# Minibinder mutations against a LacI/GalR-like sensor domain

The target is a transcriptional regulator LacI/GalR-like sensor domain-containing protein from unclassified Flavobacteriales.

Target sequence: MFKTGEIYITPDDRDLVQIVKNAKSKHLKIGNEIGIISYNDSTLKEVVDNGITTISTDFIKMGQTLANMILNRSKRLVENSCSLIIRNSL

Starting binder: SPQALAALIVGAAGADDPTVELLREAVRRTRGEERRVAREVLRVVEKIRRNGSVSRRELQRAVEDLHDLLYNN

Computed backbone of the complex, before any changes:
Amino acid sequence: MFKTGEIYITPDDRDLVQIVKNAKSKHLKIGNEIGIISYNDSTLKEVVDNGITTISTDFIKMGQTLANMILNRSKRLVENSCSLIIRNSL
Amino acid sequence: SPQALAALIVGAAGADDPTVELLREAVRRTRGEERRVAREVLRVVEKIRRNGSVSRRELQRAVEDLHDLLYNN
Repeated sequence: MFKTGEIYITPDDRDLVQIVKNAKSKHLKIGNEIGIISYNDSTLKEVVDNGITTISTDFIKMGQTLANMILNRSKRLVENSCSLIIRNSL
Repeated sequence: SPQALAALIVGAAGADDPTVELLREAVRRTRGEERRVAREVLRVVEKIRRNGSVSRRELQRAVEDLHDLLYNN
């Protein structure tokens, strides 16, 4: 069940479609009452609903960078390690 | 940027178990403010992995606290 104020993270297109369909059937405003972030970008995600926010890249490298930043307070790596495309779902 | 930090946290949740263990090690090896922030970040990562979701407020707070840690002396 959906909780207002939650961001849902979908690992694949099947989960994304199901979440969007379920949110619409419950009249929830995606990007407002709930957020959606999908792993891995595609041109389809530009047009689903009013656009789906995506994160695409090497998730292992992202986790390694995050851990290293905390341990060593390394801030330079943050800007070079992300492939975030913000659309209306966030 | 805060958006880049949010992406790193959410992206880390999509990684493998050994990579998440690096965050647990960061908690064990840090103290004080670094540890508090590391625990907060780890909590968000674990919630996303377990539940497929996290509250916007909790993610935003983790991002803000991590930003302060990195950009404050």

All structures and outcomes here are predictions from a model, and none has been checked by experiment.

## Side chains around the binder's helices

The first candidate mutates lysine 47 to arginine in the binder's helix 3, and the modelled interface is essentially unchanged. Neither side chain keeps a lasting contact with the target. The starting binder remains the working design.

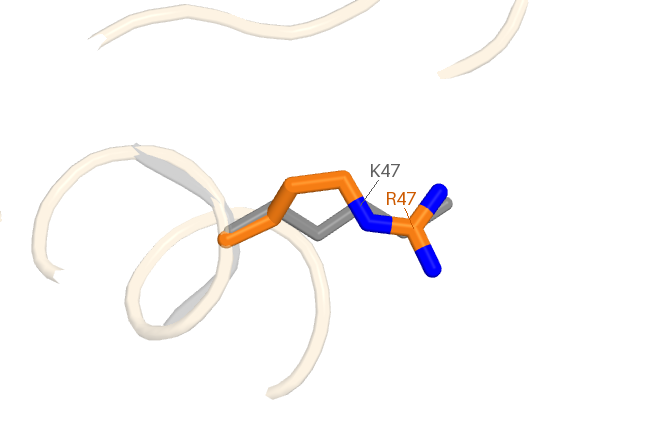
Lysine 47 to arginine, old side chain gray and new orange, with no target residue (blue in the close-ups) near enough to draw. Only one of the repeated predictions is pictured each time, with dashes for its possible hydrogen bonds; the text counts only contacts that most of the models share.

Glutamine 3 to arginine, together with arginine 43 to alanine, gives a comparable predicted binder. In helix 1, Arg3 keeps glutamine's contact with the target's Ile86 and also reaches its Leu84. Position 43, in helix 3, engages the target in neither form. Neither mutation is kept.

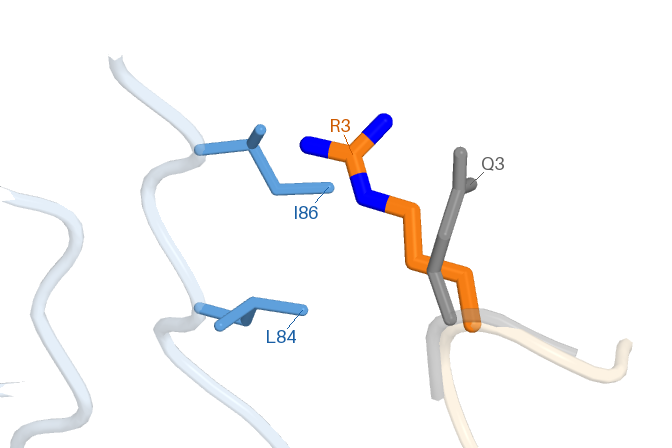
Glutamine 3 to arginine, with target Leu84 and Ile86.

With tyrosine 71 to phenylalanine in helix 4, binding is about as likely as before, by the model. Tyrosine only grazes the target's Lys75, while phenylalanine rests against it. The closer contact brings no advantage, and Tyr71 stays.

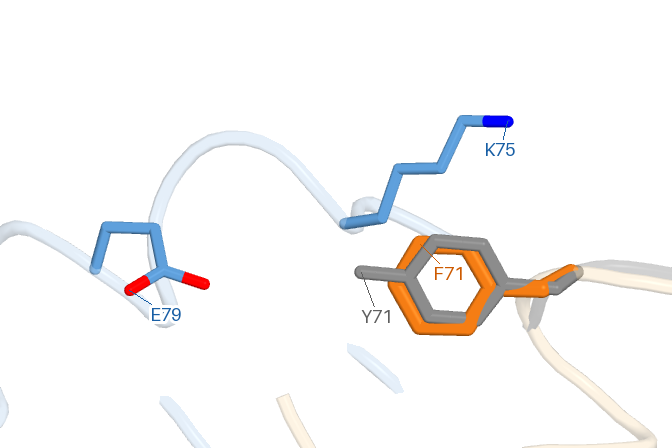
Tyrosine 71 to phenylalanine, with target Lys75 and Glu79.

Threonine 30 to leucine and tyrosine 71 to glutamate together leave the modelled interface level. The loop residue Thr30 brushes the target's Ile70 and Leu71, whereas leucine settles against Leu71. Glu71 forms a salt bridge with target Lys75. Both pairings are chemically sensible, but they yield no net gain and are dropped.

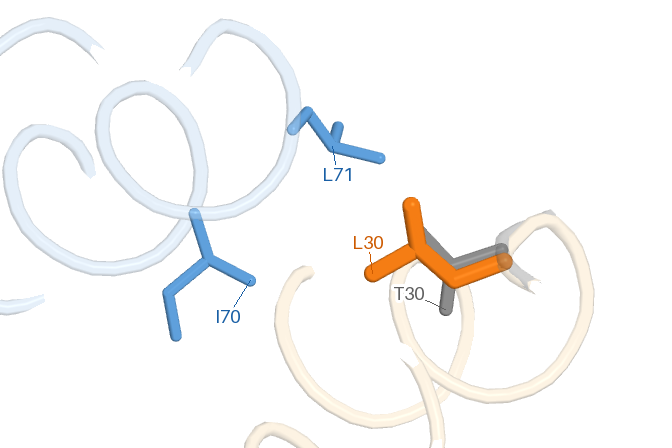
Threonine 30 to leucine, with target Ile70 and Leu71.

Combining leucine 22 to isoleucine with valine 41 to methionine makes neither a better nor a poorer predicted binder. In helix 3, the longer Met41 reaches the target's Ile70 as well as its Leu66. In helix 2, Ile22 loosens the contact with target Gln64, and neighbouring Leu23 loses target Leu66. Gains and losses may cancel, and the working design stands.

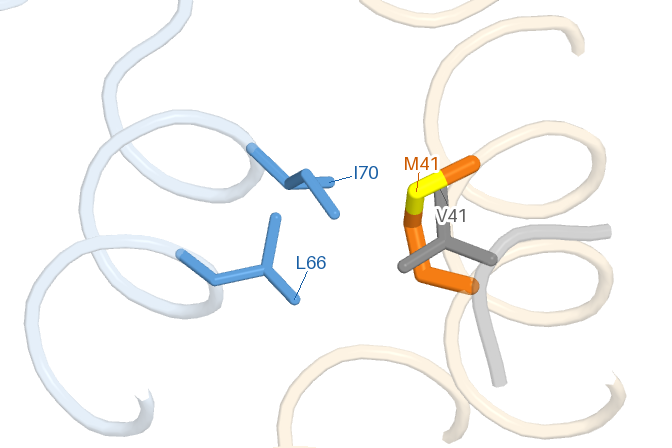
Valine 41 to methionine, with target Leu66 and Ile70.

## Helix 1 and the end of helix 4

On mutating alanine 6 to leucine in helix 1, the modelled interface improves. Alanine makes no persistent contact, while leucine just reaches Ile37 on a target strand. Farther away, binder Leu69 gains a backbone hydrogen bond to target Arg73. The larger hydrophobic side chain may help seat the helix, though so light a touch hardly explains the gain. Leu6 enters the working design.

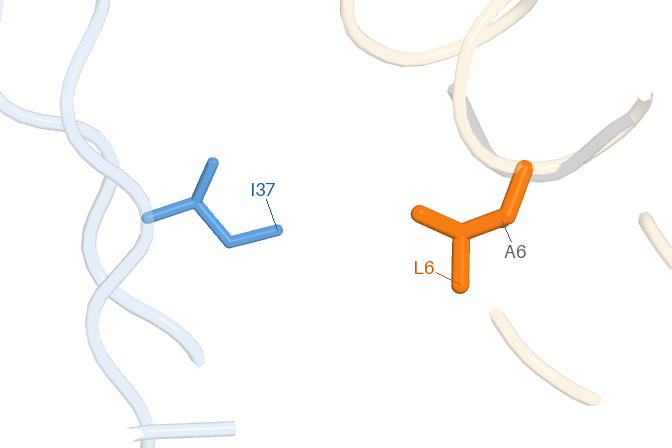
Alanine 6 to leucine, with target Ile37.

Tyrosine 71 to phenylalanine, now alongside Leu6, leaves predicted binding where it is. Here both rings lie against the target's Lys75, so the hydroxyl seems to matter little. Tyrosine is retained.

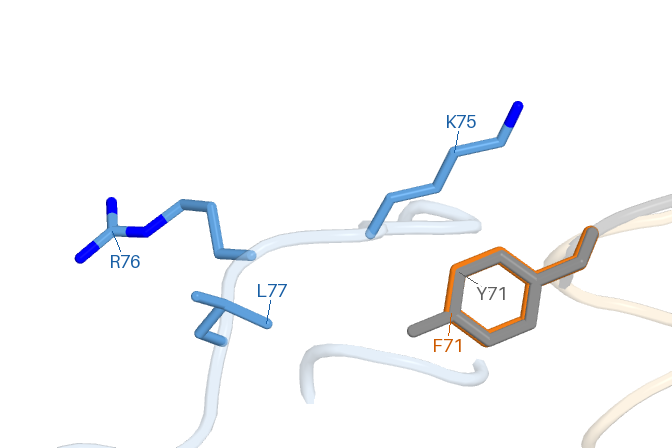
Tyrosine 71 to phenylalanine, with target Lys75, Arg76 and Leu77.

Glutamine 3 to arginine, this time alone, makes no real difference to the modelled interface. Either residue leans on the target's Ile86, whose hydrocarbon side chain offers no partner for a charge. Gln3 stays.

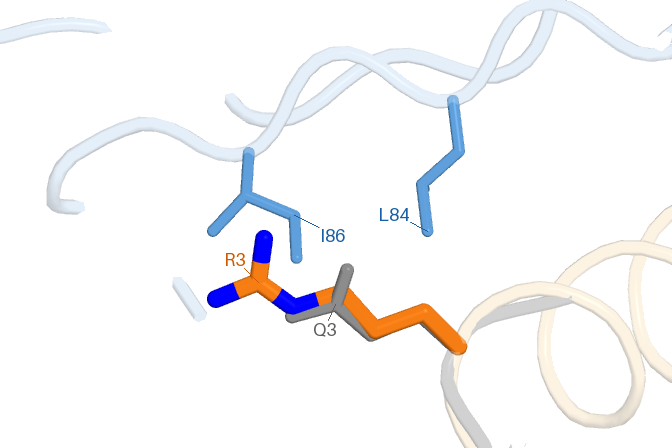
Glutamine 3 to arginine, with target Leu84 and Ile86.

## Helices 3 and 4

A candidate carrying lysine 47 to arginine and leucine 69 to glutamate is more likely to bind, by the model. Position 47 still stays clear of the target. In helix 4, Glu69 exchanges leucine's packing against target Arg73 for a salt bridge and preserves the backbone hydrogen bond. Elsewhere, binder Leu5 gains target Met69, and binder Ala26 shifts from target Leu71 to Ala67.

Arg47 alone had no effect in the starting binder, which points toward position 69, although Glu69 is not tested by itself. Both mutations join the working design.

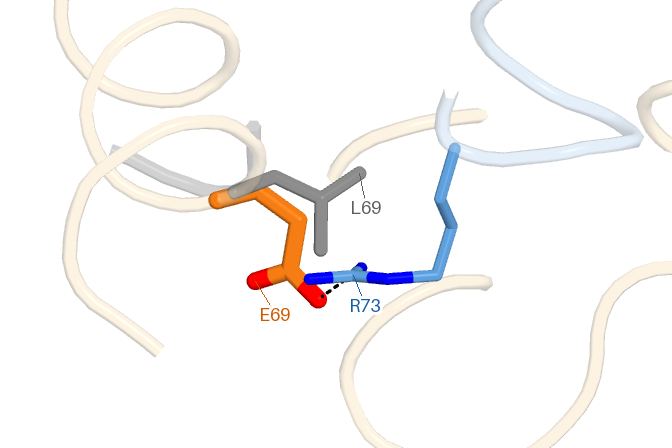
Leucine 69 to glutamate, with target Arg73.

Histidine 67 to tyrosine produces an equivalent predicted binder. Neither ring at this helix 4 position holds a contact with the target, and the mutation is set aside.

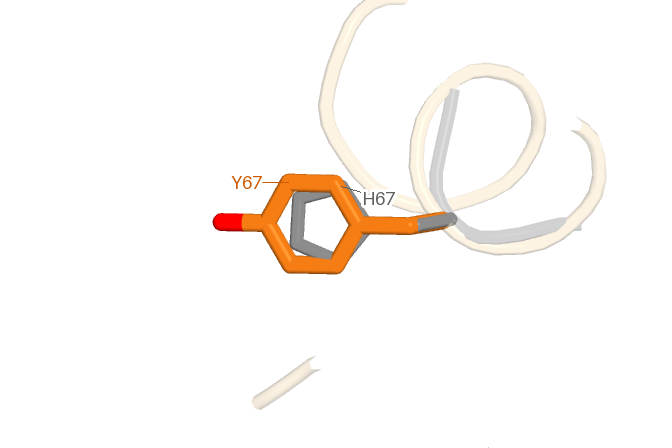
Histidine 67 to tyrosine, with no target residue close enough to draw.

After glutamate 69 to arginine, the modelled interface holds steady. The salt bridge disappears and a positive charge now sits near the target's Arg73, while the backbone hydrogen bond survives and binder Ala7 gains target Cys82. This tolerance of charge reversal argues against crediting the earlier gain to the salt bridge. Perhaps the site simply suits a long polar residue better than leucine. Glu69 is kept.

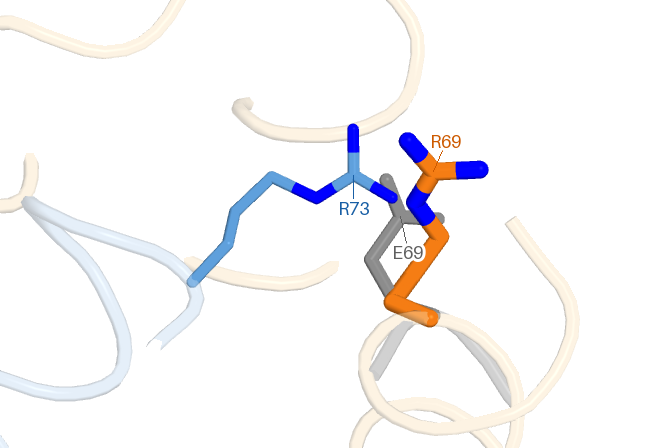
Glutamate 69 to arginine, with target Arg73.

By the model, isoleucine 48 to valine in helix 3 leaves the likelihood of binding about the same. Both branched hydrophobic side chains meet the target's Ile9, so the extra carbon appears dispensable. The working design retains Ile48.

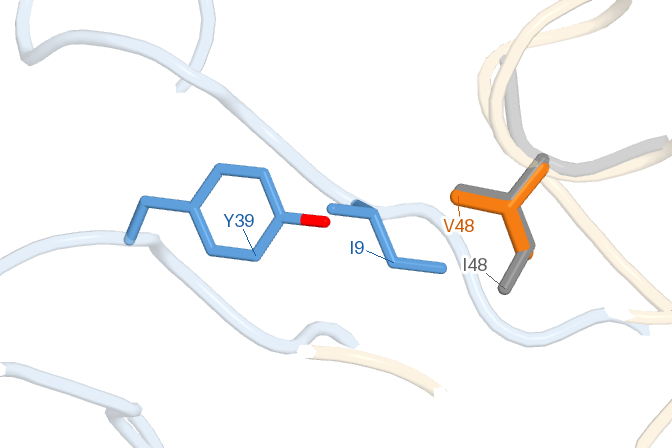
Isoleucine 48 to valine, with target Ile9 and Tyr39.

## The strand pairing and helix 1

When the binder's short strand takes valine 54 to tyrosine, the modelled interface deteriorates. Valine makes backbone hydrogen bonds to the target's Glu6 and Ile7, and tyrosine keeps only the one to Ile7. Binder Ser55 also loses its bond to Glu6, and binder Val10 its packing with target Tyr39. The bulky ring probably disturbs the alignment of the paired strands, and Val54 stays.

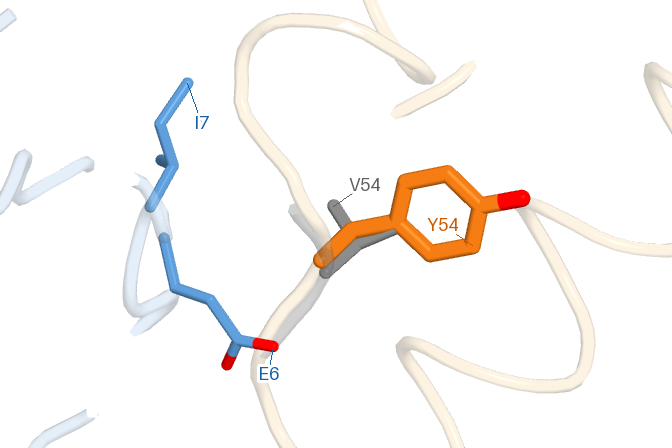
Valine 54 to tyrosine, with target Glu6 and Ile7.

Glycine 14 to serine, at the end of helix 1, makes a much poorer predicted binder. Glycine hydrogen bonds to the target's Tyr39 through its backbone. Serine also bonds to Tyr39 and presses against both that ring and target Phe59. Despite the added contacts, the site may lack room for a side chain, or need a backbone shape that favors glycine. The mutation is discarded.

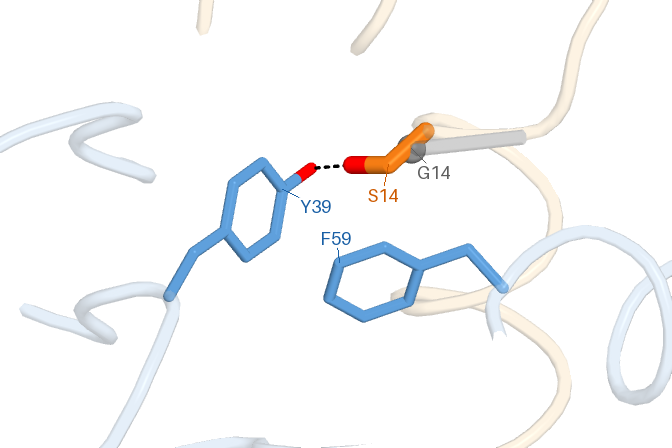
Glycine 14 to serine, with target Tyr39 and Phe59.

With glycine 11 to arginine and tyrosine 71 to aspartate, the candidate is far less likely to bind, by the model. Gly11, in helix 1, lies lightly against the target's Tyr39, Ile55, Phe59 and Met62. Arginine pushes in among the last three and hydrogen bonds to target Ser81 and Ser83, while binder Ile9 loses target Leu66. Asp71 makes a salt bridge with target Lys75.

Since a similar bridge from Glu71 was tolerated, the likelier cause is a large charged residue crowding a mostly hydrophobic site, but the two mutations are not separated. Neither is carried forward.

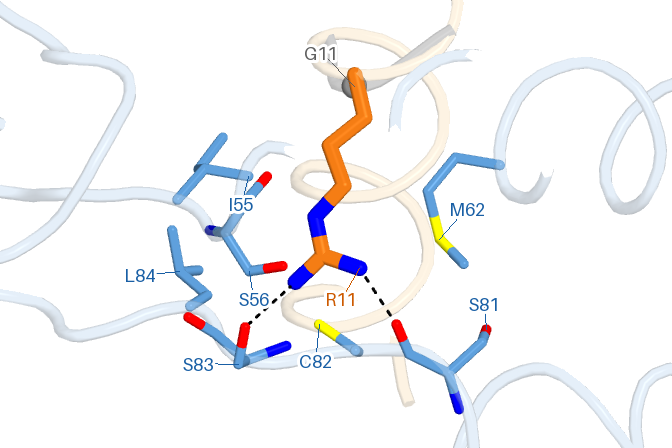
Glycine 11 to arginine, with target Ile55, Ser56, Met62 and Ser81 through Leu84.

The modelled interface deteriorates under alanine 7 to glycine plus valine 10 to phenylalanine, both in helix 1. Without its methyl group, position 7 only skims the target's Leu84. Phe10 keeps the backbone bond to target Tyr39 and reaches target Ile9, but gives up valine's packing with Tyr39. Glycine may loosen the helix, the ring may fit badly, or both. The pair is dropped.

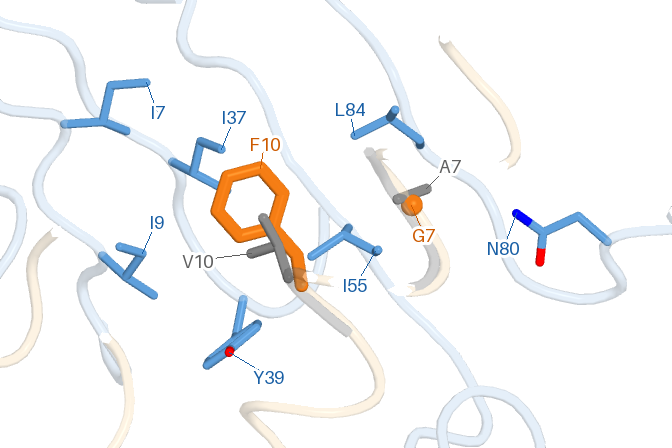
Valine 10 to phenylalanine and alanine 7 to glycine, with target residues including Ile9, Ile37, Tyr39, Ile55 and Leu84.

Arginine 56 to isoleucine, where helix 4 follows the strand, yields a poorer predicted binder. Isoleucine preserves the backbone bond to target Gly5 and the contact with target Ile7, and adds packing with Gly5. However, binder Val54 and Ser55 both lose their hydrogen bonds to target Glu6. As with Tyr54, disturbed strand pairing is a plausible cause. Arg56 remains.

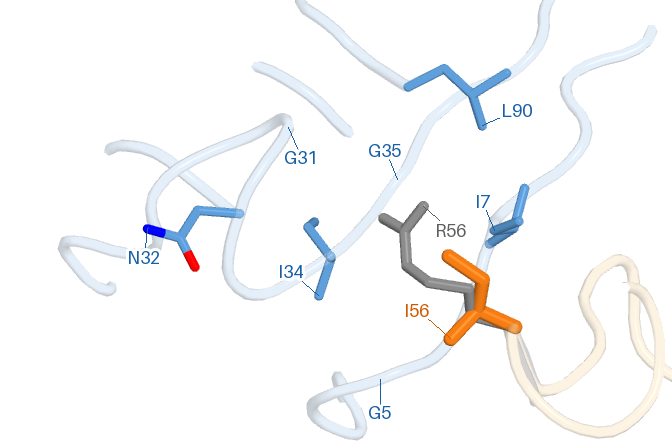
Arginine 56 to isoleucine, with target residues including Gly5, Ile7, Ile34 and Leu90.

Following alanine 13 to aspartate in helix 1, the modelled interface deteriorates sharply. Alanine sits at the edge of contact with the target's Tyr39. Aspartate hydrogen bonds to that tyrosine, but binder Val10 no longer rests against it. One hydrogen bond probably cannot repay the cost of partly burying a carboxylate beside a hydrophobic surface. Ala13 is kept.

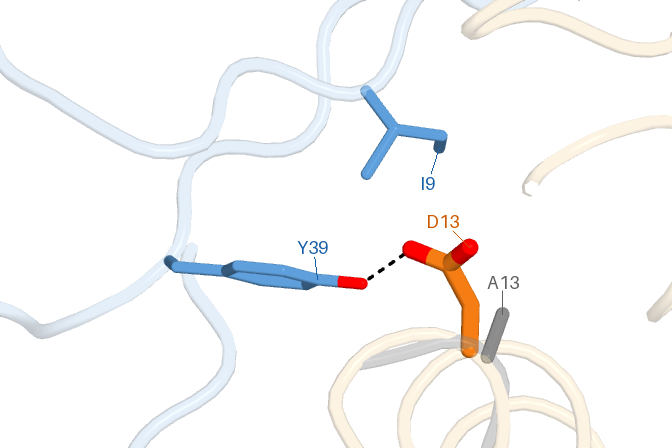
Alanine 13 to aspartate, with target Ile9 and Tyr39.

## Helix 2 against the target's helix

Leucine 23 to proline, within helix 2, gives a better predicted binder. Proline touches the target's Leu66 and Ala67, just as leucine does. Around it, binder Leu8 and Ala12 gain target Leu66 as binder Ile9 loses it, and binder Ala26 gains target Ile70. Proline usually disrupts helices, but here its compact ring or a small bend may let the neighbours sit closer to the target. Pro23 joins the working design.

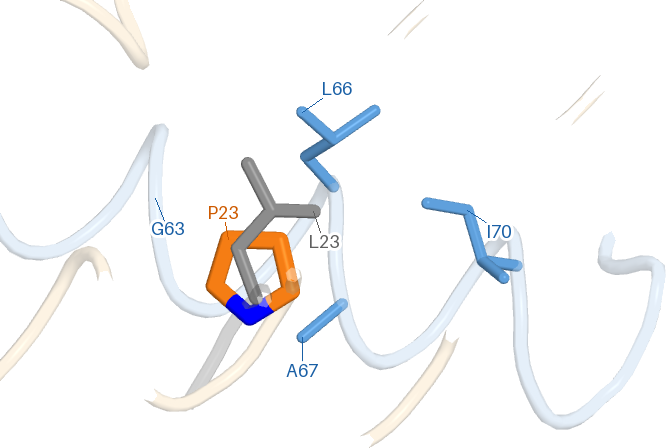
Leucine 23 to proline, with target Gly63, Leu66, Ala67 and Ile70.

## The whole interface

The best design overall carries alanine 6 to leucine, leucine 23 to proline, lysine 47 to arginine and leucine 69 to glutamate. It is a far better predicted binder than the start, and the model is confident in its interface.

Final binder: SPQALLALIVGAAGADDPTVELPREAVRRTRGEERRVAREVLRVVERIRRNGSVSRRELQRAVEDLHDELYNN

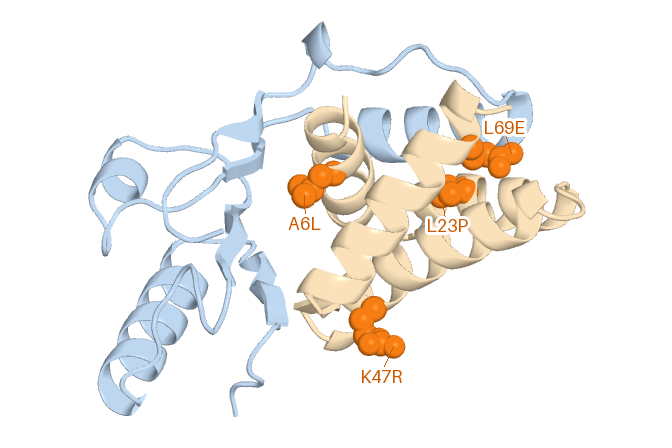
The final complex, target pale blue and binder pale orange, with side chains that differ from the start as orange spheres.

The predictions favor a close-fitting helix 1 with small or aliphatic side chains. Binder Val10 meets the target's Ile9, Ile37 and Ile55, binder Ala7 meets its Leu84, and binder Leu8 covers its Met62, Leu66 and Met69. The backbones of Val10 and Gly14 hydrogen bond to target Tyr39. Leucine is preferred to alanine at position 6, while Gly11, Ala13 and Gly14 are best left small and uncharged.

They also favor an intact pairing of binder residues 52 to 56 with target residues 5 to 9, keeping Val54 and Arg56. Along the target's helix, mostly compact binder residues such as Thr19, Pro23, Ala26 and Val41 cover the stretch from Ile60 to Leu71. At the rim, binder Glu34 and Glu69 pair with target Arg73, though position 69 accepts either charge and positions 3 and 71 appear permissive.

By the model, the things to avoid are bulk or charge near the target's Tyr39 and Phe59, and mutations that cost the hydrogen bonds to its Glu6. An added contact or hydrogen bond is not, by itself, a sign of better predicted binding.